The target is the transposon-transfer assisting protein from Bacillota, or possibly one domain of it: MRFTDDEWMLMMLYSPGTRTGLIAELQTMQKSLTGRDRNLRRWTASLLTKLAEMTDAEYGALDLYPDE

The starting binder is a nanobody of 125 residues: QVQLVESGGGSVQAGGSLRLSCAASGSSFIIAGAGWFRQAPGKEREGVAALFADAPSPYYANSVKGRFTVSLDNAKNTVYLQMNSLKPEDTALYYCAALLTDTDSGSSGKWDIYWGQGTQVTVSA

Predicted complex (target, then binder):
Amino acid sequence: MRFTDDEWMLMMLYSPGTRTGLIAELQTMQKSLTGRDRNLRRWTASLLTKLAEMTDAEYGALDLYPDE
Amino acid sequence: QVQLVESGGGSVQAGGSLRLSCAASGSSFIIAGAGWFRQAPGKEREGVAALFADAPSPYYANSVKGRFTVSLDNAKNTVYLQMNSLKPEDTALYYCAALLTDTDSGSSGKWDIYWGQGTQVTVSA
């Protein structure tokens, strides 16, 4: 699974460490976006599609854990 | 237009330290989050560190955890990366990125991700 730099930035910012948690955070952020946020809306929709298509194991290999 | 400008790169011996800065140009911004990426020769760009302005826990790539610290100074619209215990494998072009909105453009409330041009870090053995 390949991610753009913008998608990777979003994952780094929003990931709580799990795929399903990241999906939930992105969906919450998506609700706050307006029509003016064209790039973010497009990137978030693309990223959500990619996250839905991958397994938790594939996600875990991405090493997207917040520092505890 | 908004521009991010990195500084603080340079050459250092292994075990040394560097502090990168990334300043957002313009008169008024709200920075929600920021991060650092790097690209070594022959490799794809990779994420290094990121944080939300109000989040409790920044992200770090495993390869830099415990050695690098990302921080954000909202008063100065500046993102920092403190790099300690540097290794030759940290050699790369380092880019900052920020999720922000420009409040002075007259179209406030438009959020976007902005990217810098990069600053070179070279760590010799």

The site is largely helical. The target's helices present a hydrophobic patch of Trp8, Met9, Leu10, Met12, Leu13, Tyr14, Leu40 and Trp43, along with the polar Asp5, Asp6 and Asn39. Its loops add Arg2, Arg36, Asp37 and the stretch from Asp63 to Glu68. The nanobody meets this surface mainly with CDR2, CDR3 and its framework, and we number its residues sequentially, without an antibody scheme.

Every structure and effect here comes from a computer prediction of the interface, and none is confirmed by experiment. All substitutions are in the binder, and we compare each candidate with the working design, the best one so far.

We begin with L51P and L99P, which together score far below the starting design. Binder Leu51 only grazes target Leu13, while binder Leu99 rests against target Leu13 and Leu40. The candidate has no reliable pose, so we cannot read its new contacts. Proline restricts the backbone and removes an amide hydrogen, and either substitution could distort its loop.

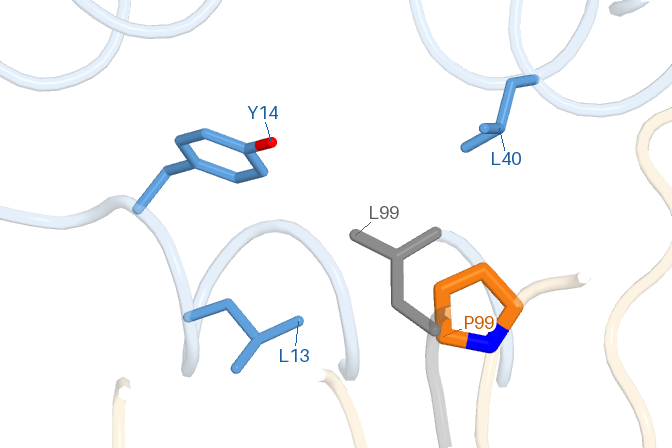
L99P, laid onto the earlier pose near target Leu13, Tyr14 and Leu40, with the old side chain gray, the new one orange and target residues blue. In every panel, a dashed line is a polar contact in that particular model; the text follows the consensus of the predictions, so the two can differ.

Next come G35I and P58L, and their predicted effect is strongly negative. Binder Gly35 lies just within reach of target Met9, and binder Pro58 shares a backbone hydrogen bond with target Asp67. The new complex is too uncertain to interpret. Isoleucine may need room that glycine's position lacks, but we cannot separate that from the loss of proline.

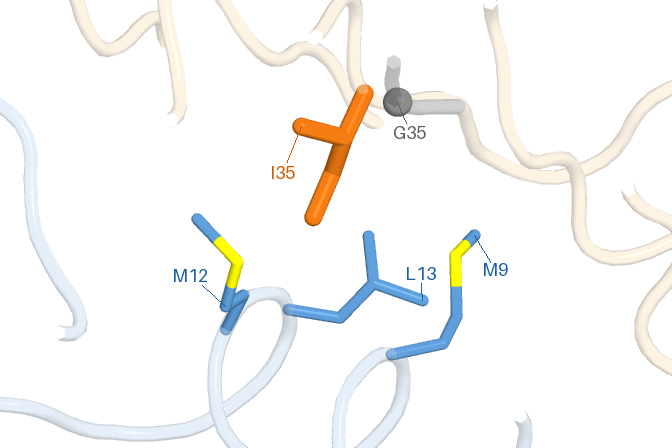
G35I beside target Met9, Met12 and Leu13.

The candidate with S57D, L99I, G109P and I113L ranks far worse, with no dependable pose. In the working design, binder Ser57 hydrogen-bonds to the backbone of target Asp67, and binder Gly109 brushes target Asp37. Binder Leu99 and Ile113 both sit on the hydrophobic patch. Placing an aspartate near Asp67 could cause repulsion, though any of these substitutions might be responsible.

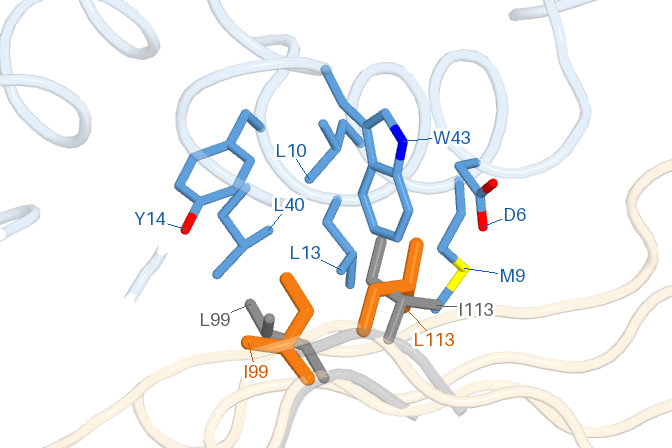
I113L and L99I among target Met9, Leu10, Leu13, Leu40 and Trp43.

On its own, I113L is predicted to diminish binding sharply. Binder Ile113 nestles against target Asp6, Met9, Leu10, Leu40 and Trp43, and leucine loses Leu10 and Leu40. Farther away, binder Glu44 gives up its salt bridge to target Arg2, and binder Pro58 and Tyr60 let go of target Asp67. Leucine has the same atoms as isoleucine but branches one carbon farther out, so this site appears to be sensitive to shape.

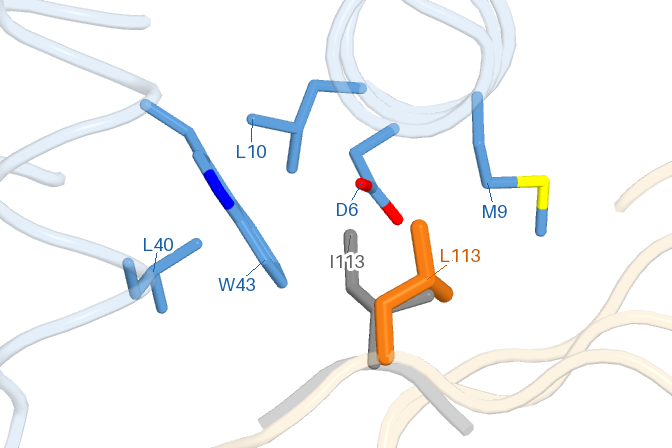
I113L with target Asp6, Met9, Leu10, Leu40 and Trp43.

Combining A50R, P58H, Y59N and I113L gives a candidate that comes out far behind in the prediction. Before the change, binder Ala50 and Tyr59 lean on target Met12, Tyr59 also reaches target Leu64, and Pro58 and Ile113 make the contacts we have seen. Afterward, no trustworthy pose emerges. Polar side chains plausibly suit Met12 poorly, although I113L is costly even without them.

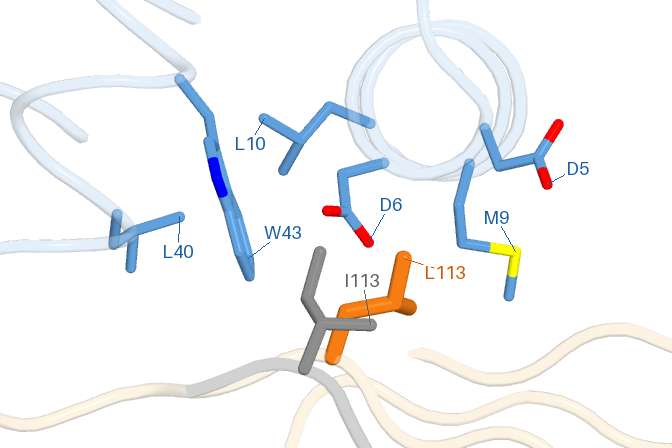
I113L near target Asp6, Met9, Leu10, Leu40 and Trp43.

Now take F52W, in CDR2, which scores above the working design. Binder Phe52 lies against target Leu13 and Tyr14. Tryptophan keeps that packing and adds a hydrogen bond to the backbone of Leu13. Its indole ring offers both a broad hydrophobic face and an NH donor, which phenylalanine lacks, and that pairing probably explains the gain. We carry Trp52 forward.

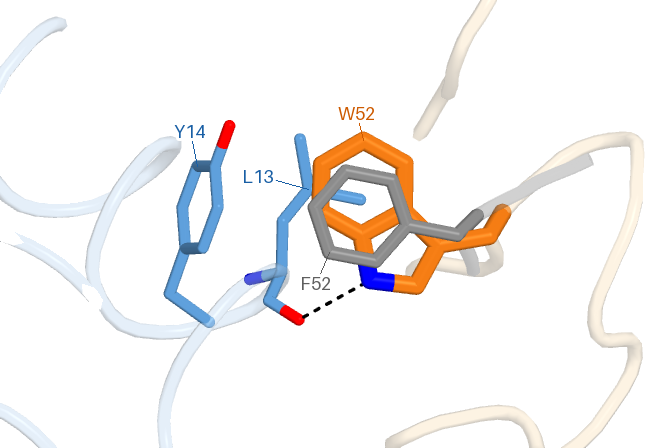
F52W against target Leu13 and Tyr14.

With Trp52 in place, I113L ranks far worse than the new working design. Binder Ile113 here contacts target Asp6, Met9, Leu10 and Trp43, and leucine drops Leu10 as the pose moves. The binder also loses the Glu44 salt bridge to target Arg2, the Pro58 bond to target Asp67 and the Tyr59 contact with target Met12. A small local mismatch seems to affect how the whole nanobody sits.

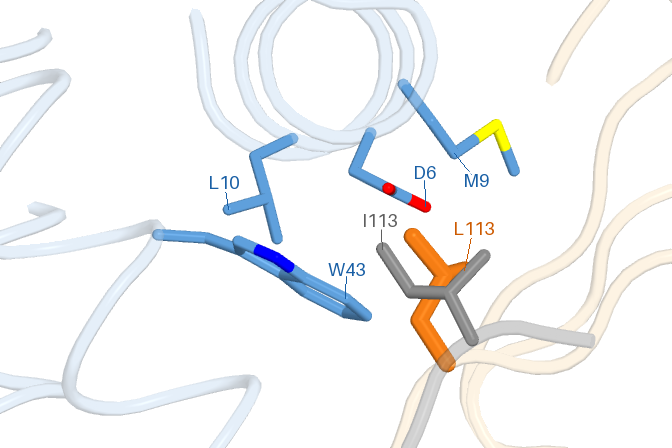
I113L beside target Asp6, Met9, Leu10 and Trp43.

Together, S57P, D102V, S107L and K110T are predicted to boost binding. Binder Ser57 has only a faint contact with target Asp67, and proline has no consistent contact here. Positions 102 and 107 have none before or after. Binder Lys110 lies against target Arg36, whereas threonine just skims Arg36 and Asp37. Removing a positive charge beside an arginine may help, and proline may stiffen CDR2, but the contacts single out no cause. All four substitutions join the working design.

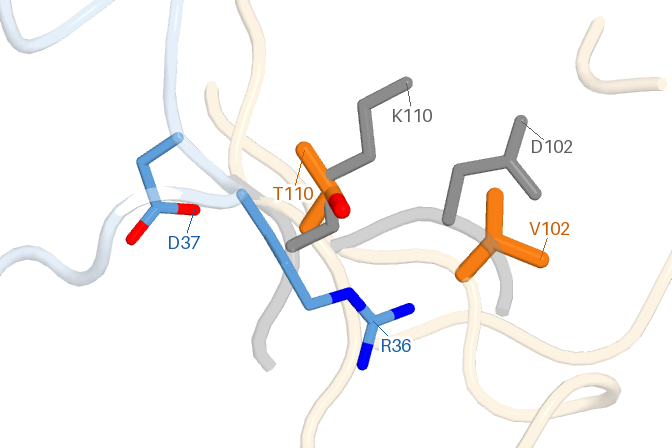
K110T and D102V, shown with target Arg36 and Asp37.

On this background we try I113L, and it scores far below the working design. Binder Leu113 reaches the same target residues as isoleucine: Asp6, Met9, Leu10 and Trp43. The contacts therefore do not explain the drop. Perhaps leucine fits less snugly, or isoleucine's branching near the backbone holds the loop in a more useful shape.

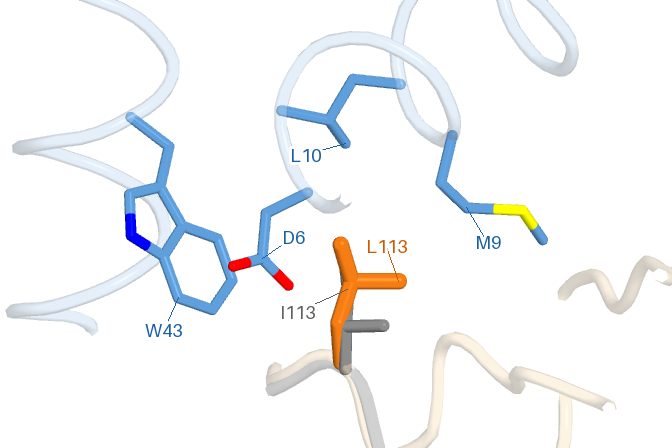
I113L among target Asp6, Met9, Leu10 and Trp43.

For A34V, G35H, A50G and I113L, the predicted effect is large and negative. Binder Ala34 and Gly35 lightly touch target Met9, Ala34 also brushes target Leu13, and binder Ala50 meets target Met12. The candidate finds no convincing pose. Extra bulk at 34 and 35 could crowd the patch, and glycine at 50 removes a packing methyl group, but I113L could account for the result alone.

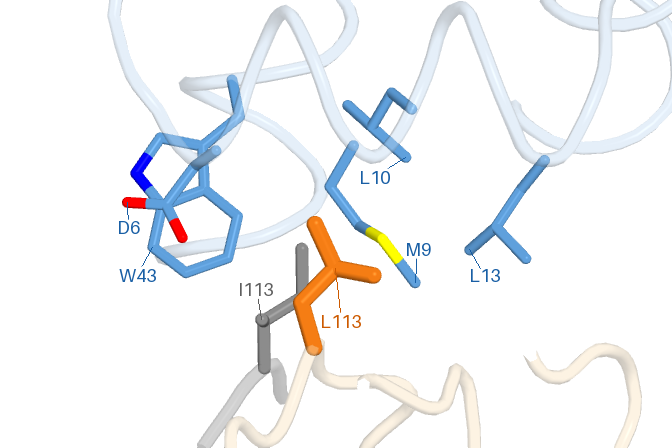
I113L with target Asp6, Met9, Leu10, Leu13 and Trp43.

The set G33E, A97D, T110N and I113L is predicted to diminish binding greatly, and its placement on the target is uncertain. Binder Gly33 sits close to target Met9 and Leu13, binder Ala97 rests on Met9, and binder Thr110 skims target Arg36 and Asp37. Burying carboxylates against a hydrophobic patch would be expensive, though we cannot distinguish that cost from the cost of replacing Ile113.

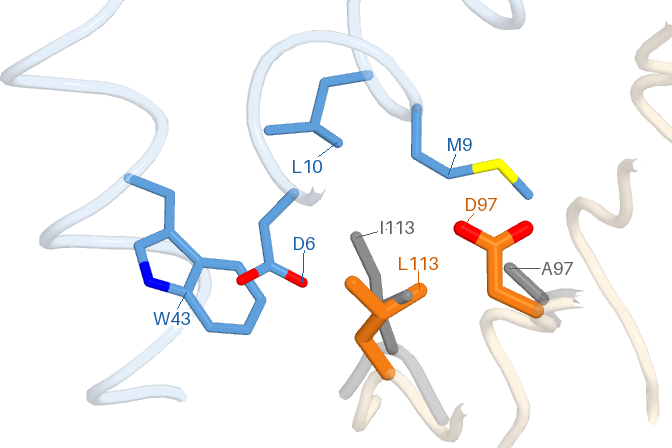
I113L and A97D, laid onto the earlier pose near target Asp6, Met9, Leu10 and Trp43.

Y59L with I113R comes out far behind in the prediction, leaving no credible pose. Binder Tyr59 spans target Met12 and Leu64, and leucine offers less surface for that job. Arginine at 113 might pair with target Asp6, but it would also bring a long, charged side chain to target Met9, Leu10 and Trp43. Either change could contribute.

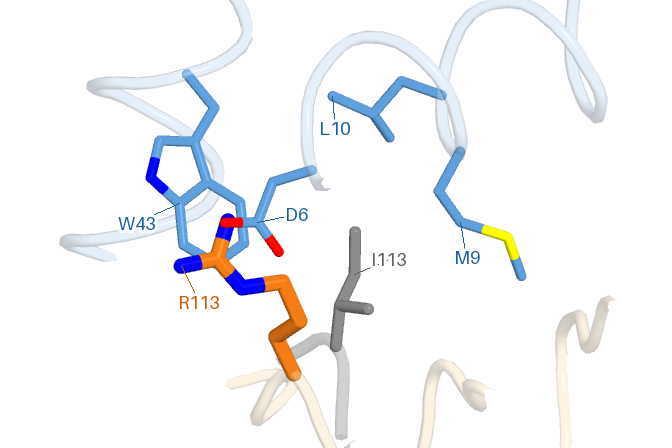
I113R, laid onto the earlier pose beside target Asp6, Met9, Leu10 and Trp43.

The pair W52L and D112Y ranks far worse than the working design. Binder Trp52 covers target Leu13 and Tyr14 and bonds to the Leu13 backbone, while binder Asp112 hydrogen-bonds to target Asn39. We have no reliable picture of the new contacts. Leucine cannot donate a side-chain hydrogen bond, and tyrosine is much longer than aspartate, so both interactions may be disrupted.

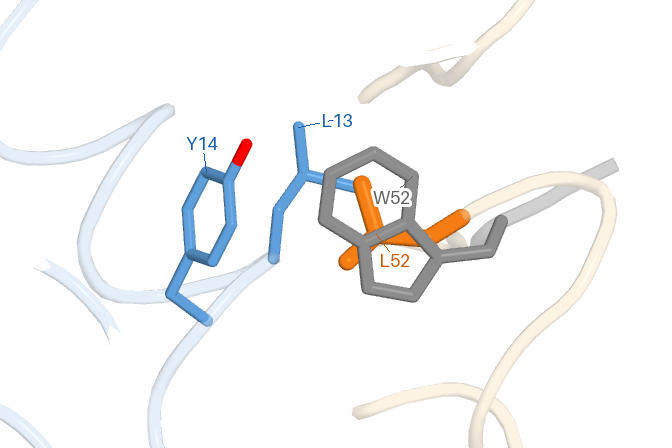
W52L, laid onto the earlier pose next to target Leu13 and Tyr14.

P58V scores about level with the working design. At this stage binder Pro58 has no persistent target contact, and valine makes only glancing ones with target Met12, Leu13, Pro66 and Asp67. Elsewhere, binder Trp111 gains packing against target Asp37. Position 58 evidently tolerates another small nonpolar residue, but we keep proline.

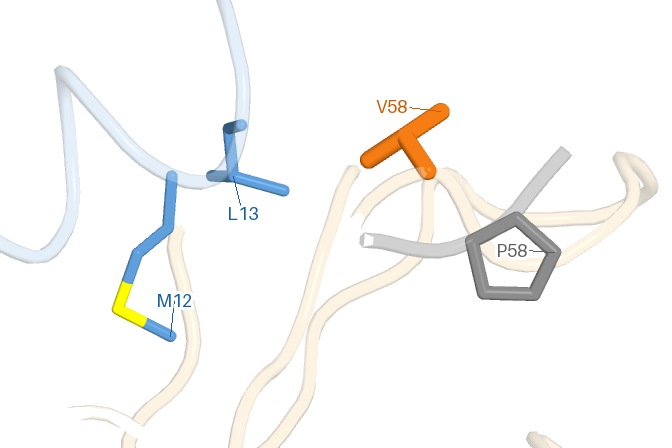
P58V near target Met12 and Leu13.

With G33S, G109T, T110N and I113A, the candidate scores far below the working design and has no well-defined pose. Binder Gly33 only grazes target Met9 and Leu13, and binder Gly109 and Thr110 are similarly marginal near target Asp37. Alanine at 113 would leave much of isoleucine's space empty. That is a plausible cause, although it is not tested alone.

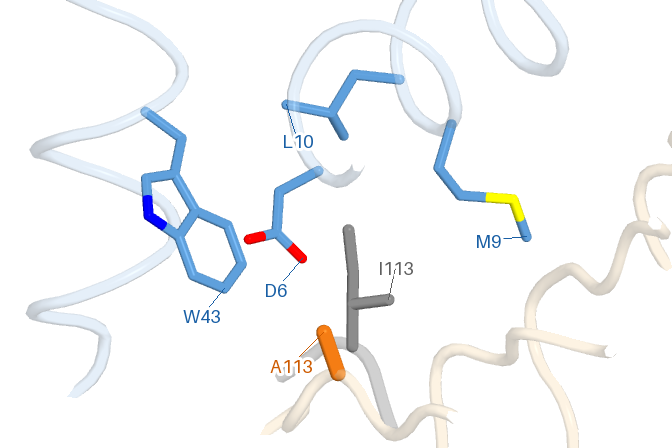
I113A, laid onto the earlier pose among target Asp6, Met9, Leu10 and Trp43.

Next, L100I and G109S together come out ahead in the prediction. Binder position 100 makes no lasting target contact with either side chain. Serine at 109 lightly touches target Arg36 as well as the Asp37 that glycine brushes. The clearer changes are nearby: binder Asp104 forms a salt bridge with Arg36, binder Ser108 settles against it, and binder Trp111 packs against Asp37. This suggests that CDR3 adopts a more favorable shape, though we cannot say which substitution causes it. Both go forward.

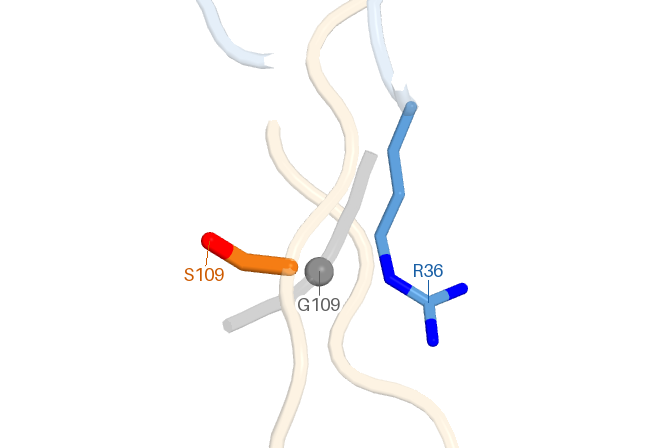
G109S beside target Arg36.

The predicted effect of D112P is strongly negative. Binder Asp112 packs against target Asn39 and hydrogen-bonds to it, while proline loses both interactions and merely brushes target Asp5. The nanobody shifts, separating binder Pro57 from target Glu68, and binder Pro58 and Tyr60 from target Asp67. The missing hydrogen bond may matter, as may a constrained backbone immediately before Ile113.

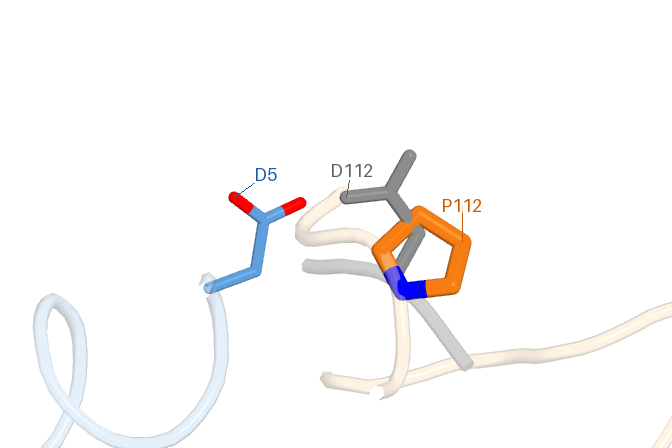
D112P near target Asp5, with the old binder laid onto the new pose.

W111A ranks about the same as the working design. Binder Trp111 lies against target Asp37 and Leu40 and makes a backbone hydrogen bond to Asp37. Alanine loses the packing but keeps the bond. So the large ring seems to contribute little, and the backbone may be the useful part. The working design retains tryptophan.

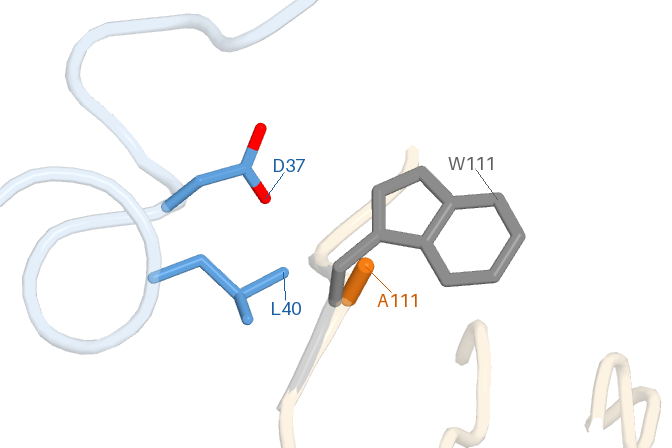
W111A with target Asp37 and Leu40.

S105P with I113L is predicted to diminish binding. Binder position 105 has no regular target contact in either form, and Leu113 meets the same target residues as isoleucine. Around target Arg36, binder Leu107 and Thr110 gain packing, and binder Ser108 trades packing for a backbone hydrogen bond. Binder Pro57 loses target Glu68. The penalty is smaller than for I113L alone, but the background differs too, so we cannot credit Pro105 with softening it.

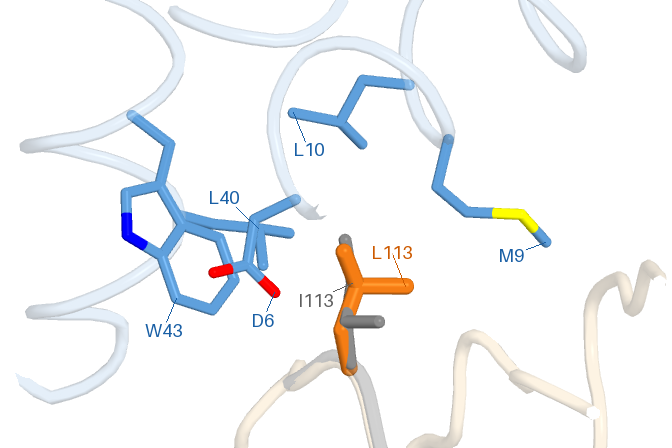
I113L against target Asp6, Met9, Leu10, Leu40 and Trp43.

The best design overall carries F52W, S57P, L100I, D102V, S107L, G109S and K110T. It ranks far better than the start, and its interface is predicted with confidence.

Here is its sequence: QVQLVESGGGSVQAGGSLRLSCAASGSSFIIAGAGWFRQAPGKEREGVAALWADAPPPYYANSVKGRFTVSLDNAKNTVYLQMNSLKPEDTALYYCAALITVTDSGLSSTWDIYWGQGTQVTVSA

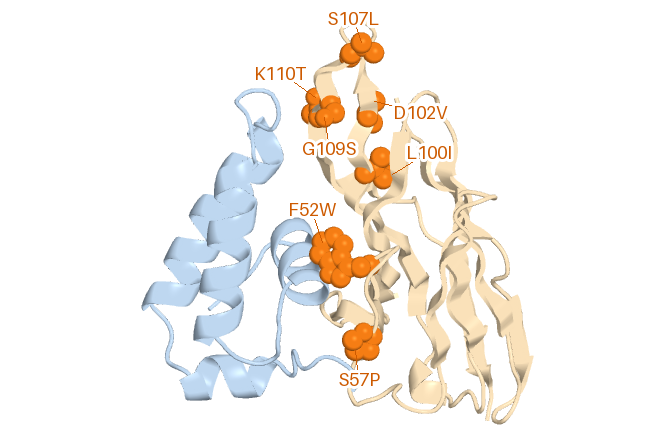
The final complex, with the target pale blue, the binder pale orange and the side chains that differ from the start as orange spheres.

So what does this target want from a binder? The predictions favor a closely fitted hydrophobic center. Binder position 113 needs isoleucine against target Met9, Leu10 and Trp43, where even leucine falls short. Position 52 does best with tryptophan, which covers target Leu13 and Tyr14 and bonds to the backbone. Binder Phe37, Ala50, Tyr59, Ala97 and Leu99 complete the nonpolar surface, although none is tested individually.

Around that center, the favored design supplies polar partners: binder Asp112 for target Asn39, Asp104 for target Arg36, Glu44 for target Arg2, Arg45 for target Asp5, Trp115 for target Asp6, and Asn62 for target Asp63. Binder positions 58 and 111 bond through their backbones to target Asp67 and Asp37, and accept valine and alanine respectively with little predicted change.

The predictions argue most clearly against leucine at 113 and proline at 112. More tentatively, since those substitutions come in groups, they discourage added bulk or charge at the small binder residues 33 to 35, 50 and 97. They favor keeping the hydrophobic fit intact and adjusting the loops around it, particularly the stretch of CDR3 that faces target Arg36.